Antibody Fv variants against a DUF3572 domain protein

The target was a DUF3572 domain-containing protein from Alphaproteobacteria. The site was a mostly helical surface that mixes hydrophobic side chains with charged ones, many of them acidic.

Target sequence: MGAFFIARTDKQPNYSAMQQEEAEILALKALTYLAGVDEMMDRFAALSGMGPNDILERAQDPDMLAGVLDFFLFDEALLTEFCEAHEVNPEHPAQARMALPGGDLPHWT

Starting Fv: VH: QVQLQQSGPRLVRPSQTLSLTCAISGDSISNPFNIWSWIRQSPSRGLEWLGRTYFDSRWINEYAVSVKSRITVNPDTSRNQFTLQLNSVTPEDTALYYCARSSLRLGLALFDYWGQGTLVTVSS VL: QSALTQPASVSGSPGQSITISCTGTSSDIGRLKVVTWYQQHPDKAPKVLLYYLNIRASGVSSRFSGSKSGNTASLTISGLQAEDQADYHCSSFDINFIYVFGGGTKLTVL

Computed backbone of the complex, before any changes:
Amino acid sequence: MGAFFIARTDKQPNYSAMQQEEAEILALKALTYLAGVDEMMDRFAALSGMGPNDILERAQDPDMLAGVLDFFLFDEALLTEFCEAHEVNPEHPAQARMALPGGDLPHWT
Amino acid sequence: QVQLQQSGPRLVRPSQTLSLTCAISGDSISNPFNIWSWIRQSPSRGLEWLGRTYFDSRWINEYAVSVKSRITVNPDTSRNQFTLQLNSVTPEDTALYYCARSSLRLGLALFDYWGQGTLVTVSS
Amino acid sequence: QSALTQPASVSGSPGQSITISCTGTSSDIGRLKVVTWYQQHPDKAPKVLLYYLNIRASGVSSRFSGSKSGNTASLTISGLQAEDQADYHCSSFDINFIYVFGGGTKLTVL
């Protein structure tokens, strides 16, 4: 068991680890922003395989919120505009993603 | 059940400060998912959002451009309430004032709880 | 700042369907992607009917429905009843979460 704990990696920086509640709040702001941006909610819906209203009704699902953050992290222009419009620290969206489901797993296909 | 109870004077003289209080029960003003707003209603302008306060790692205040130079919305966590201060009022500020809650969990799209309203008259 | 334009009044008879329009006046909010409808009876605070254009708030009758076409959102009330006599407000917000409201529509049930 001790050697098994050594296998856990210390992701840096850990001193700024975001709580899940903070991450959900940021993702909810991002989803609200996305709903008001031209075609973007429709694009997210298409990638998610759901209708826009289904996404909004599931806004409290942490897996859905993680997907919202992934969508923003993939689109640098959208992410930058959101962070500037709402005075979000540009490092926070990635930190929030790590605090939500699947945040500590590599995503490579 | 969430309730918003308003209080404050209903007559204010021009150039003075309009002050209102909204007391919250059934919820915490510090609840990070909820956002606390002031909205007013007049025959000439209908409903008008004025500003809000909420907690997101720190207290955040945001105001409508039309009143930004004159408005302050303050949380009071010890009394679980928030206040409106509108400086330098004129008769055009005569309106029915409401406090209201919105929620990130509903995507901020709606105000789901409203105070009872306070009709404030600005007149000499 | 842009405002949402609503007709000042609309009337209908019991059992009819009526529609109240809400038209954007600026490209910033004129797309009406996030529209909320409120019902307000005299001396009462507004009450949510629909949000995000067409999602009914809890307890709202299916007689209330929302839609949009171009730069105009519409609230439709089918099977009009005397209790539907009220003021109706639309609202939206922009990418900075700044709210705007329509001027309100007085619905009279004849």
């Amino acid at each position: 068991m001790g050697a098994f704990f050594i296998a856990r990696t210390d992701k840096q920086p850990n001193y700024s680890a975001m709580q899940q509640e903070e991450a959900e709040i940021l993702a909810l702001k991002a989803l609200t922003y996305l709903a008001g941006v031209d075609e973007m909610m429709d694009r997210f819906a298409a990638l998610s395989g759901m209708g826009p209203n289904d996404i909004l009704e599931r806004a409290q699902d942490p897996d859905m919120l993680a997907g919202v953050l992934d969508f923003f992290l993939f689109d640098e222009a959208l992410l930058t505009e959101f962070c500037e419009a709402h005075e979000v620290n540009p490092e926070h969206p990635a930190q929030a993603r790590m605090a939500l489901p699947g945040g500590d797993l590599p995503h490579w296909t | 059940q969430v309730q918003l109870q308003q209080s404050g004077p209903r007559l204010v003289r021009p150039s003075q400060t309009l002050s209102l209080t909204c007391a919250i029960s059934g919820d915490s003003i510090s609840n990070p998912f909820n956002i606390w707003s002031w909205i007013r209603q007049s025959p000439s302008r209908g409903l008008e959002w004025l500003g809000r306060t909420y907690f997101d790692s720190r207290w955040i205040n945001e105001y409508a451009v039309s009143v930004k130079s004159r408005i302050t919305v303050n949380p009071d966590t010890s009394r679980n309430q928030f206040t409106l201060q509108l400086n330098s009022v004129t008769p055009e500020d005569t309106a029915l004032y409401y406090c209201a809650r919105s929620s990130l969990r509903l995507g901020l799209a709606l105000f789901d709880y409203w105070g009872q309203g306070t009709l404030v008259t600005v007149s000499s | 700042q842009s405002a949402l334009t609503q007709p000042a009044s609309v009337s209908g008879s019991p059992g009819q369907s009526i529609t109240i329009s809400c038209t954007g006046t600026s490209s910033d909010i004129g797309r009406l992607k996030v529209v909320t409808w409120y019902q307000q009876h005299p001396d009462k605070a507004p009450k949510v009917l629909l949000y995000y254009l067409n999602i009914r708030a809890s307890g709202v009758s299916s007689r209330f429905s929302g839609s949009k076409s171009g730069n105009t959102a519409s609230l439709t009330i089918s099977g009009l009843q005397a209790e539907d006599q009220a003021d109706y407000h639309c609202s939206s917000f922009d990418i900075n979460f700044i709210y705007v409201f329509g001027g309100g529509t007085k619905l009279t049930v004849l």

The site took in the helical stretch from E21 to G36, the region around D38 and M41, a second patch from P52 to Q60, and H86. Binder residues always carry a VH or VL label here, and unlabelled residues are the target's. Numbering runs sequentially along each chain, without an antibody numbering scheme. All structures and outcomes were computed, and none was checked by experiment.

1. Basically, VL L32S pushed predicted binding sharply upward from the start. The leucine in CDR-L1 had made no consistent contact, whereas the serine sat against G36. Next door, VL R31 gained hydrogen bonds to the backbones of G36 and D38. VL Y52 also reached P52, while VL K33 came off D38. The smaller side chain probably let the loop settle against the end of the target helix. This became the best design so far.

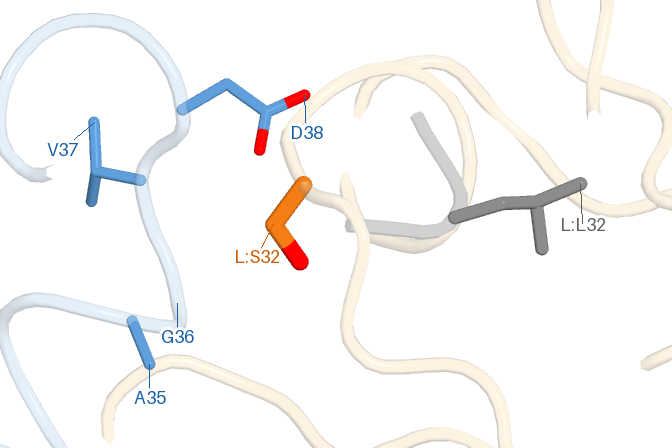
VL L32S near target A35, G36, V37 and D38, with the old binder laid onto the new pose, the old side chain in gray, the new one in orange and target residues in blue. Dashes in these pictures mark polar contacts in a single prediction; the description keeps to bonds found in a majority of the models.

2. Let's talk about VH R105W with VH G107H. The pair hurt predicted binding and was dropped. In CDR-H3, the arginine had formed a salt bridge with E24 and leaned on Q60. Tryptophan covered L28, A59 and Q60 but had no charge to offer E24. Where glycine had only grazed T32, histidine reached L31 and L56 and hydrogen-bonded to the L56 backbone. Losing the salt bridge, or burying a polar ring among leucines, may have outweighed the added contact.

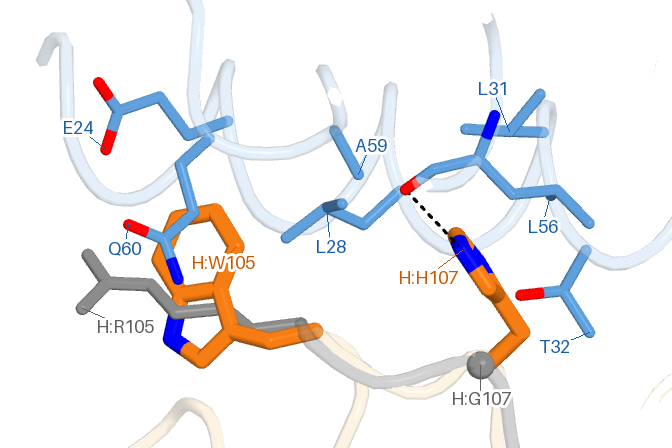
VH R105W and VH G107H among target E24, L28, L31, L56 and Q60.

3. VH F33Y with VL N54S — predicted call: no real difference. The CDR-H1 ring still lay across E21, I25 and L28, and its packing against E24 became a hydrogen bond. In CDR-L2, the shorter serine lost the asparagine's hydrogen bond to N53. Either both mutations were tolerated or their effects cancelled, and neither was kept.

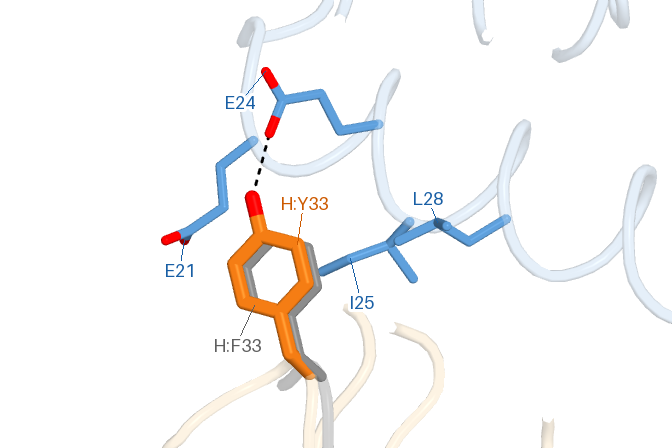
VH F33Y beside target E21, E24, I25 and L28.

4. Engineered into the best design so far, VH Y54D and VL Y52V loosened modelled binding. The CDR-L2 tyrosine had spanned A35, P52 and L56, but valine reached only L56. In CDR-H2, a faint contact with K29 disappeared, and the aspartate found no partner. VL K33 gained contacts with A35, D38 and M41, evidently too little to compensate. Reduced aromatic coverage and extra negative charge near an acidic target were both plausible costs. The pair was set aside.

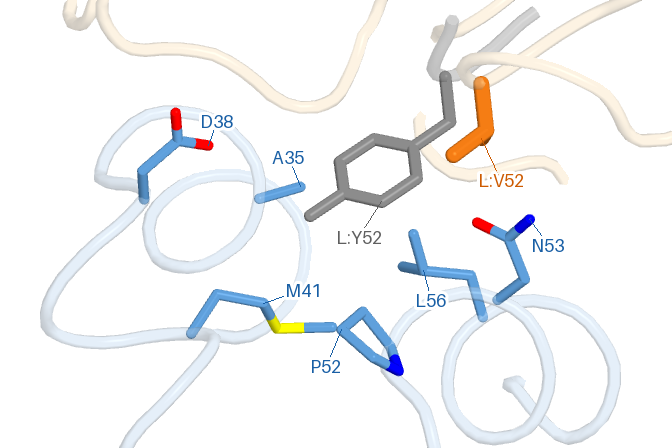
VL Y52V with target A35, P52, N53 and L56.

5. The VH S57T variant was expected to bind about as well as the best design so far. This CDR-H2 serine had just brushed E22, and threonine, with its extra methyl group, rested against it. A little more contact with a glutamate was apparently worth little, so serine stayed.

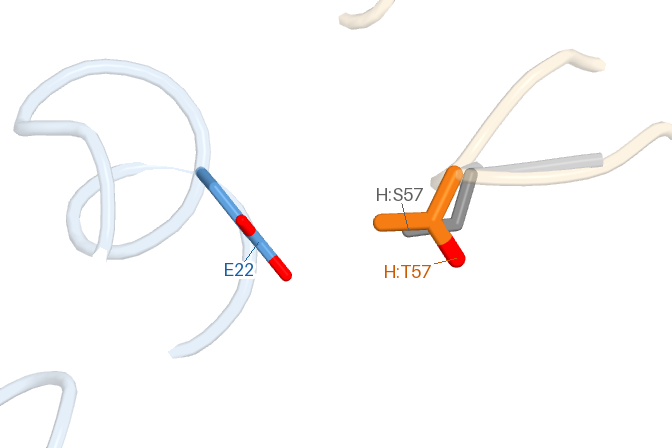
VH S57T next to target E22.

6. When VH L104I and VL R31Q went into the binder, predicted affinity fell. Isoleucine met L28 and K29 as leucine had. Glutamine kept the main-chain hydrogen bond with D38 but lost the arginine's bond to the G36 backbone. Packing also slipped between VH F33 and E24, VH L108 and T32, and VL Y52 and P52, although VL K33 gained contacts. Either the altered branching in CDR-H3 or the missing arginine could have been responsible, and neither mutation was carried forward.

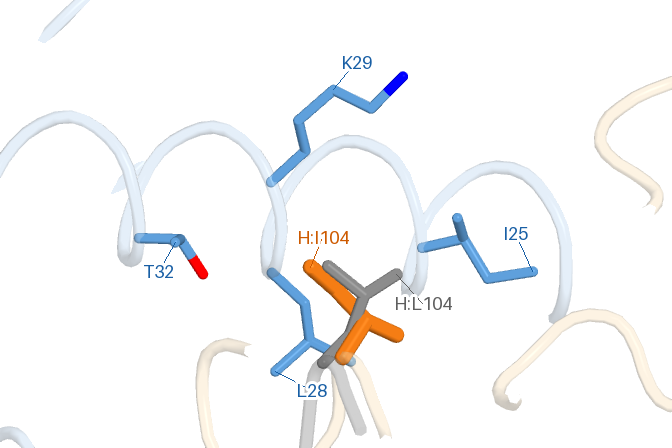
VH L104I with target I25, L28, K29 and T32.

7. Basically, VH G107R with VL S32G pushed computed binding a long way downward, and both were discarded. The arginine only skimmed E57, and nearby VH L104 lost K29, though VH L108 picked up L56. The new VL glycine swapped the serine's packing against G36 for a backbone hydrogen bond. A charged side chain may have suited the hydrophobic surface by VH position 107 poorly, or glycine may have made CDR-L1 too flexible.

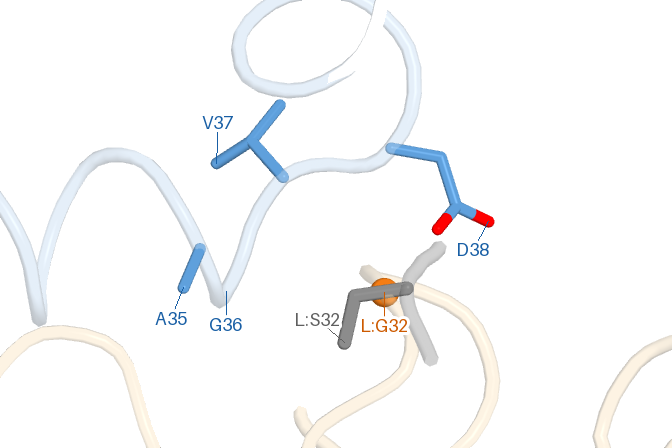
VL S32G alongside target A35, G36, V37 and D38.

8. Let's talk about VL S32Y with VL F97L. Together they badly hurt predicted binding and were not kept. The complex could not be modelled reliably, so there were no new contacts to read. Previously, the serine had fitted against G36, and the CDR-L3 phenylalanine had covered T32, Y33 and H86. Crowding in CDR-L1 and loss of the CDR-L3 ring were both reasonable suspects.

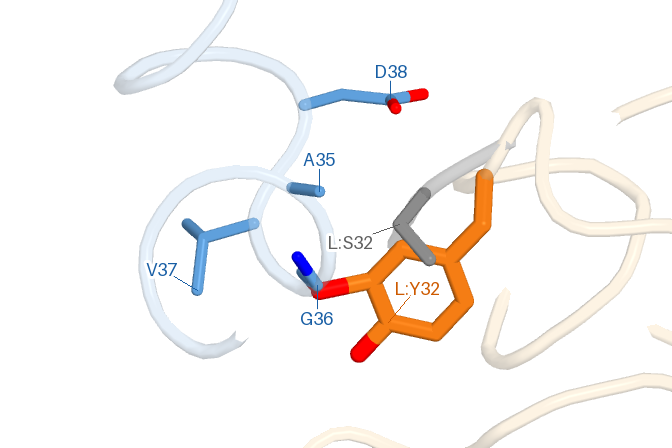
VL S32Y with target A35, G36, V37 and D38.

9. VH P32G with VH G107L — predicted call: better. Leucine nestled against L31, T32 and L56, where glycine had hardly reached T32. Removing the CDR-H1 proline gave up packing against E21 and most of the contact with I25. Meanwhile VH D56 reached I25, VH Y54 packed against and hydrogen-bonded to K29, and VL Y52 lost P52. Leucine likely suited the hydrophobic patch better than histidine or arginine had, though the proline's removal may also have contributed. Both mutations joined the best design so far.

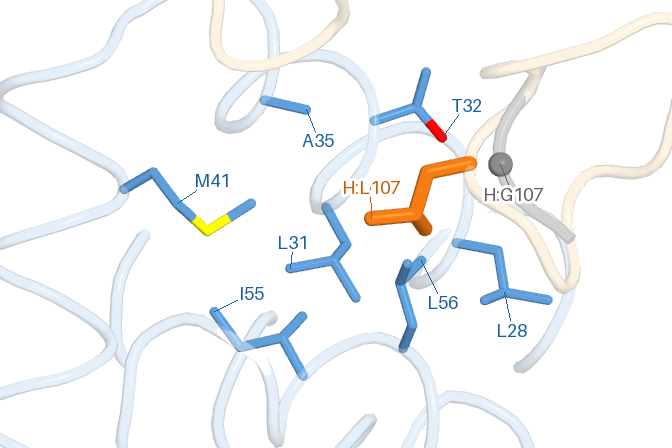
VH G107L among target L28, L31, T32 and L56.

10. Engineered into the best design so far, VH F55Y left predicted binding about where it was. Neither ring made a lasting contact with the target from this CDR-H2 position, so the added hydroxyl presumably had nothing to work with. Phenylalanine stayed.

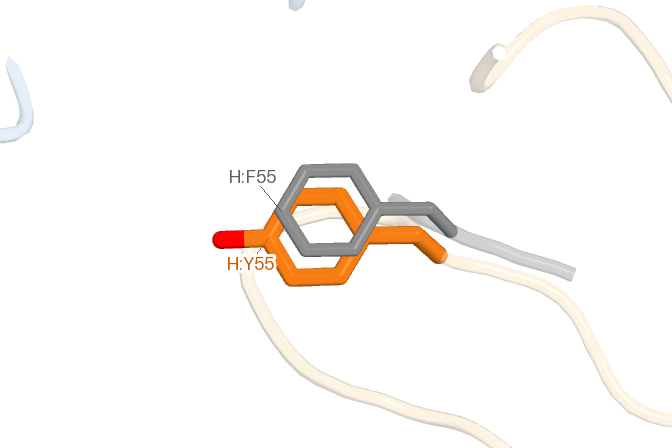
VH F55Y, with no target residue close enough to be drawn.

11. The variant with VH R105S and VL I95W was expected to bind less tightly than the best design so far. Serine kept contact with Q60 but lost the E24 salt bridge. In CDR-L3, tryptophan simply repeated the isoleucine's packing against Y33 and its backbone hydrogen bond to H86. D38 also lost a hydrogen bond from VL K33 and a salt bridge with VL K68. As in design 2, removing the arginine was a likely but unproven cost. Both mutations were dropped.

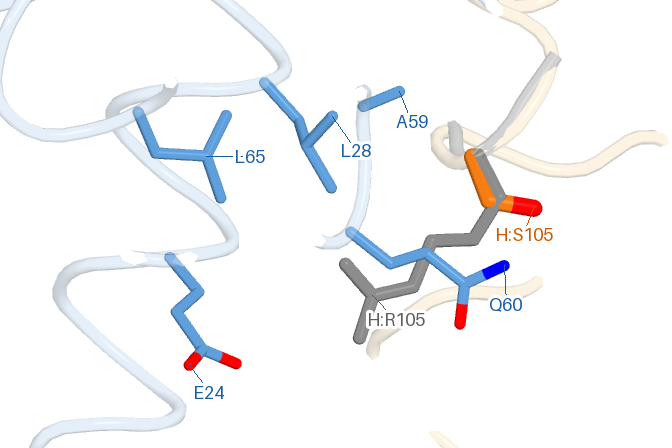
VH R105S with target E24, L28, A59 and Q60.

12. When VH R105P and VL R31D went into the binder, predicted affinity fell steeply, and neither was retained. No trustworthy placement of the Fv emerged, so any explanation rested on chemistry. Proline could not replace the salt bridge to E24 and may have distorted CDR-H3. VL R31 had been bonded backbone to backbone with D38, so an aspartate there may have brought like charges together.

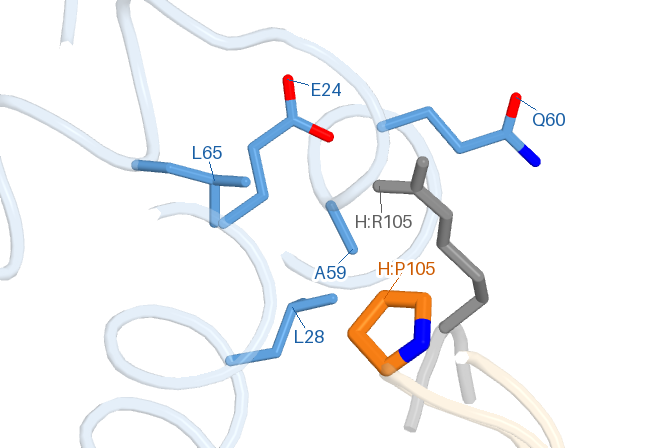
VH R105P laid onto the earlier design's pose, near target E24, L28, A59 and Q60.

13. Basically, VH L106T with VL F93L pushed modelled binding upward. Threonine only grazed L56, as leucine had, and the smaller CDR-L3 side chain gave up most of the phenylalanine's contact with T32. VL I95 gained packing against G36, while VL K33 and VL K68 lost their polar links to D38. These contacts did not clearly explain the gain. The pair became part of the best design so far.

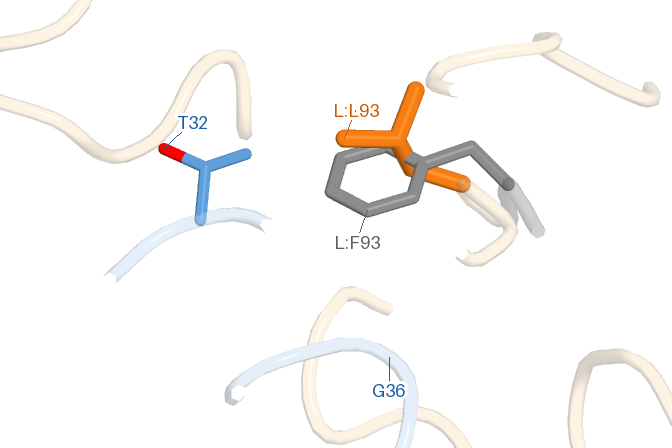
VL F93L beside target T32 and G36.

14. Let's talk about VH S57R with VL S32A. They left predicted binding essentially unchanged. Arginine replaced the serine's hydrogen bond to E22 with a salt bridge and reached H92, while alanine firmed up a light contact with G36. Salt bridges also appeared from VH R58 to E87 and from VL K68 to D38. Charge pairs at the edge of an interface compete with water, which may be why these brought no net gain. Both serines stayed.

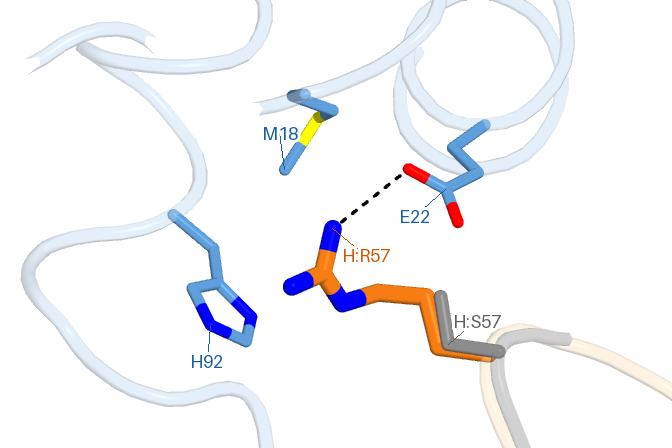
VH S57R with target M18, E22 and H92.

15. VL Y52F with VL I55M — predicted call: about the same. Both CDR-L2 positions still rested on L56, the phenylalanine also touched A35, and VL K68 paired with D38. This suggested that L56 accepted more than one kind of hydrophobic cover and that the tyrosine hydroxyl was dispensable. Neither mutation was adopted.

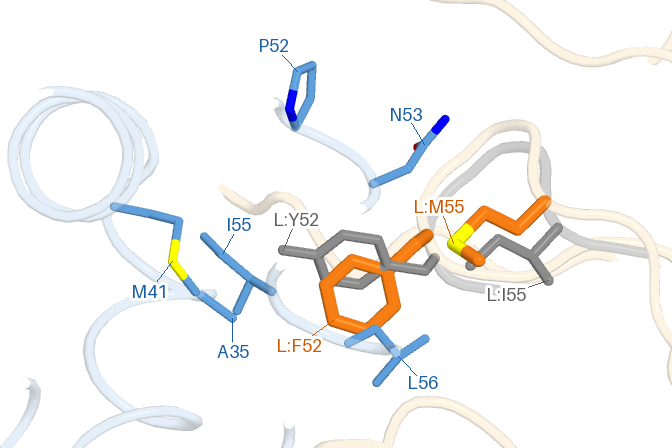
VL Y52F and VL I55M around target A35, P52, N53 and L56.

16. Engineered into the best design so far, VL I95R and VL F97L greatly loosened predicted binding. The isoleucine had lain against Y33 and G36, with a backbone hydrogen bond to H86, whereas arginine scarcely met Y33 or H86. Leucine kept T32 and H86 but lost the ring's reach to K29 and Y33. CDR-H2 also lost contacts with K29 and I25, while CDR-L1 gained some with A35 and D38. Weaker hydrophobic packing by CDR-L3 seemed the likely cause, and the pair was rejected.

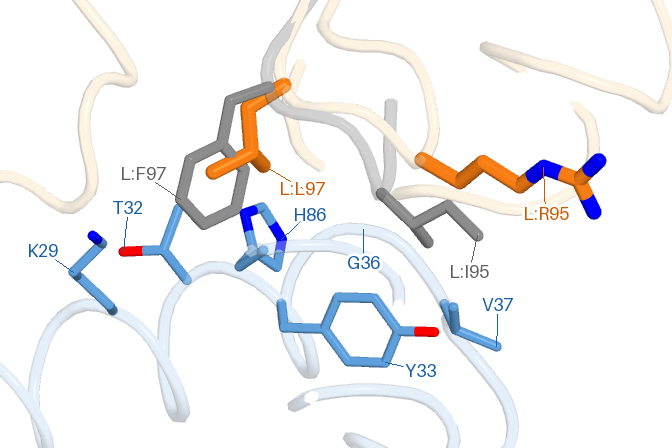
VL F97L and VL I95R near target K29, T32, Y33, G36 and H86.

17. The VH F33Q variant was expected to bind far less tightly than the best design so far. Phenylalanine had stretched over E21, E24, I25 and L28, and glutamine held only L28. The salt bridge from VH R105 to E24 and the packing of VH Y54 against K29 also went, while CDR-L1 contacts shifted. Since this mutation came alone, the loss could be assigned to it, probably because a flexible amide could not cover the helix as a ring did. Phenylalanine stayed.

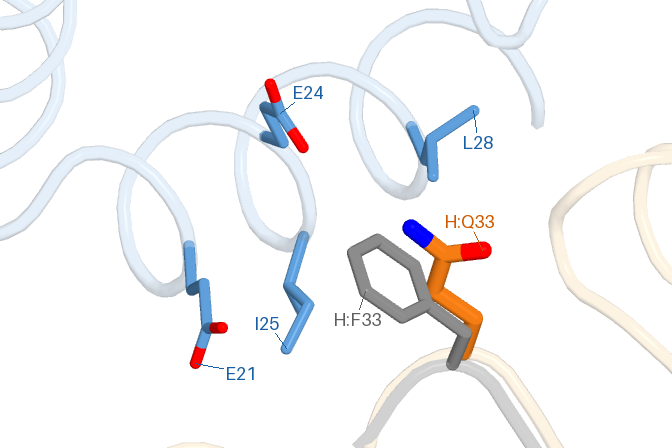
VH F33Q beside target E21, E24, I25 and L28.

The best overall was design 13, carrying VH P32G, VH L106T, VH G107L, VL L32S and VL F93L. It was predicted to bind far better than the start, and its interface was modelled with confidence.

Final Fv: VH: QVQLQQSGPRLVRPSQTLSLTCAISGDSISNGFNIWSWIRQSPSRGLEWLGRTYFDSRWINEYAVSVKSRITVNPDTSRNQFTLQLNSVTPEDTALYYCARSSLRTLLALFDYWGQGTLVTVSS VL: QSALTQPASVSGSPGQSITISCTGTSSDIGRSKVVTWYQQHPDKAPKVLLYYLNIRASGVSSRFSGSKSGNTASLTISGLQAEDQADYHCSSLDINFIYVFGGGTKLTVL

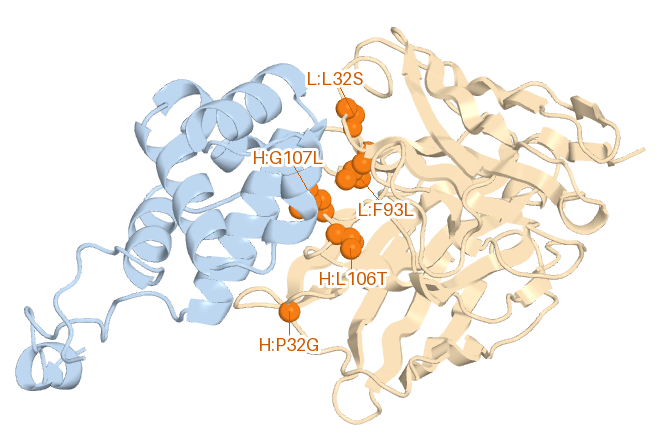
The whole final complex, with the target in pale blue, the binder in pale orange and side chains that differ from the start as orange spheres.

The predictions favored a binder that covered the target's helices with hydrophobic side chains. The clearest evidence, from single mutations, was for an aromatic ring at VH 33, over I25 and L28, and a small residue at VL 32, beside G36. Tyrosine at the first and alanine at the second appeared tolerated.

Paired mutations gave less certain support for leucine at VH 107 against L31, T32 and L56, and for arginine at VH 105 opposite E24. They also pointed to a ring at VL 52 over L56, and to VL I95 and VL F97 around Y33 and H86. In the final model, VH Y54, VH D56 and VH L104 surrounded K29, while the CDR-L1 backbone bonded to A35 and D38.

The predictions disfavored glutamine at VH 33 and bulk at VL 32. They also went against every design that replaced VH R105, VL R31 or VL F97, or that put a polar or charged side chain at VH 107, though each of those carried a second mutation. Extra contact with E22 from VH 57 brought no predicted benefit, so the fit of each side chain to its patch seemed to matter more than simply adding contacts.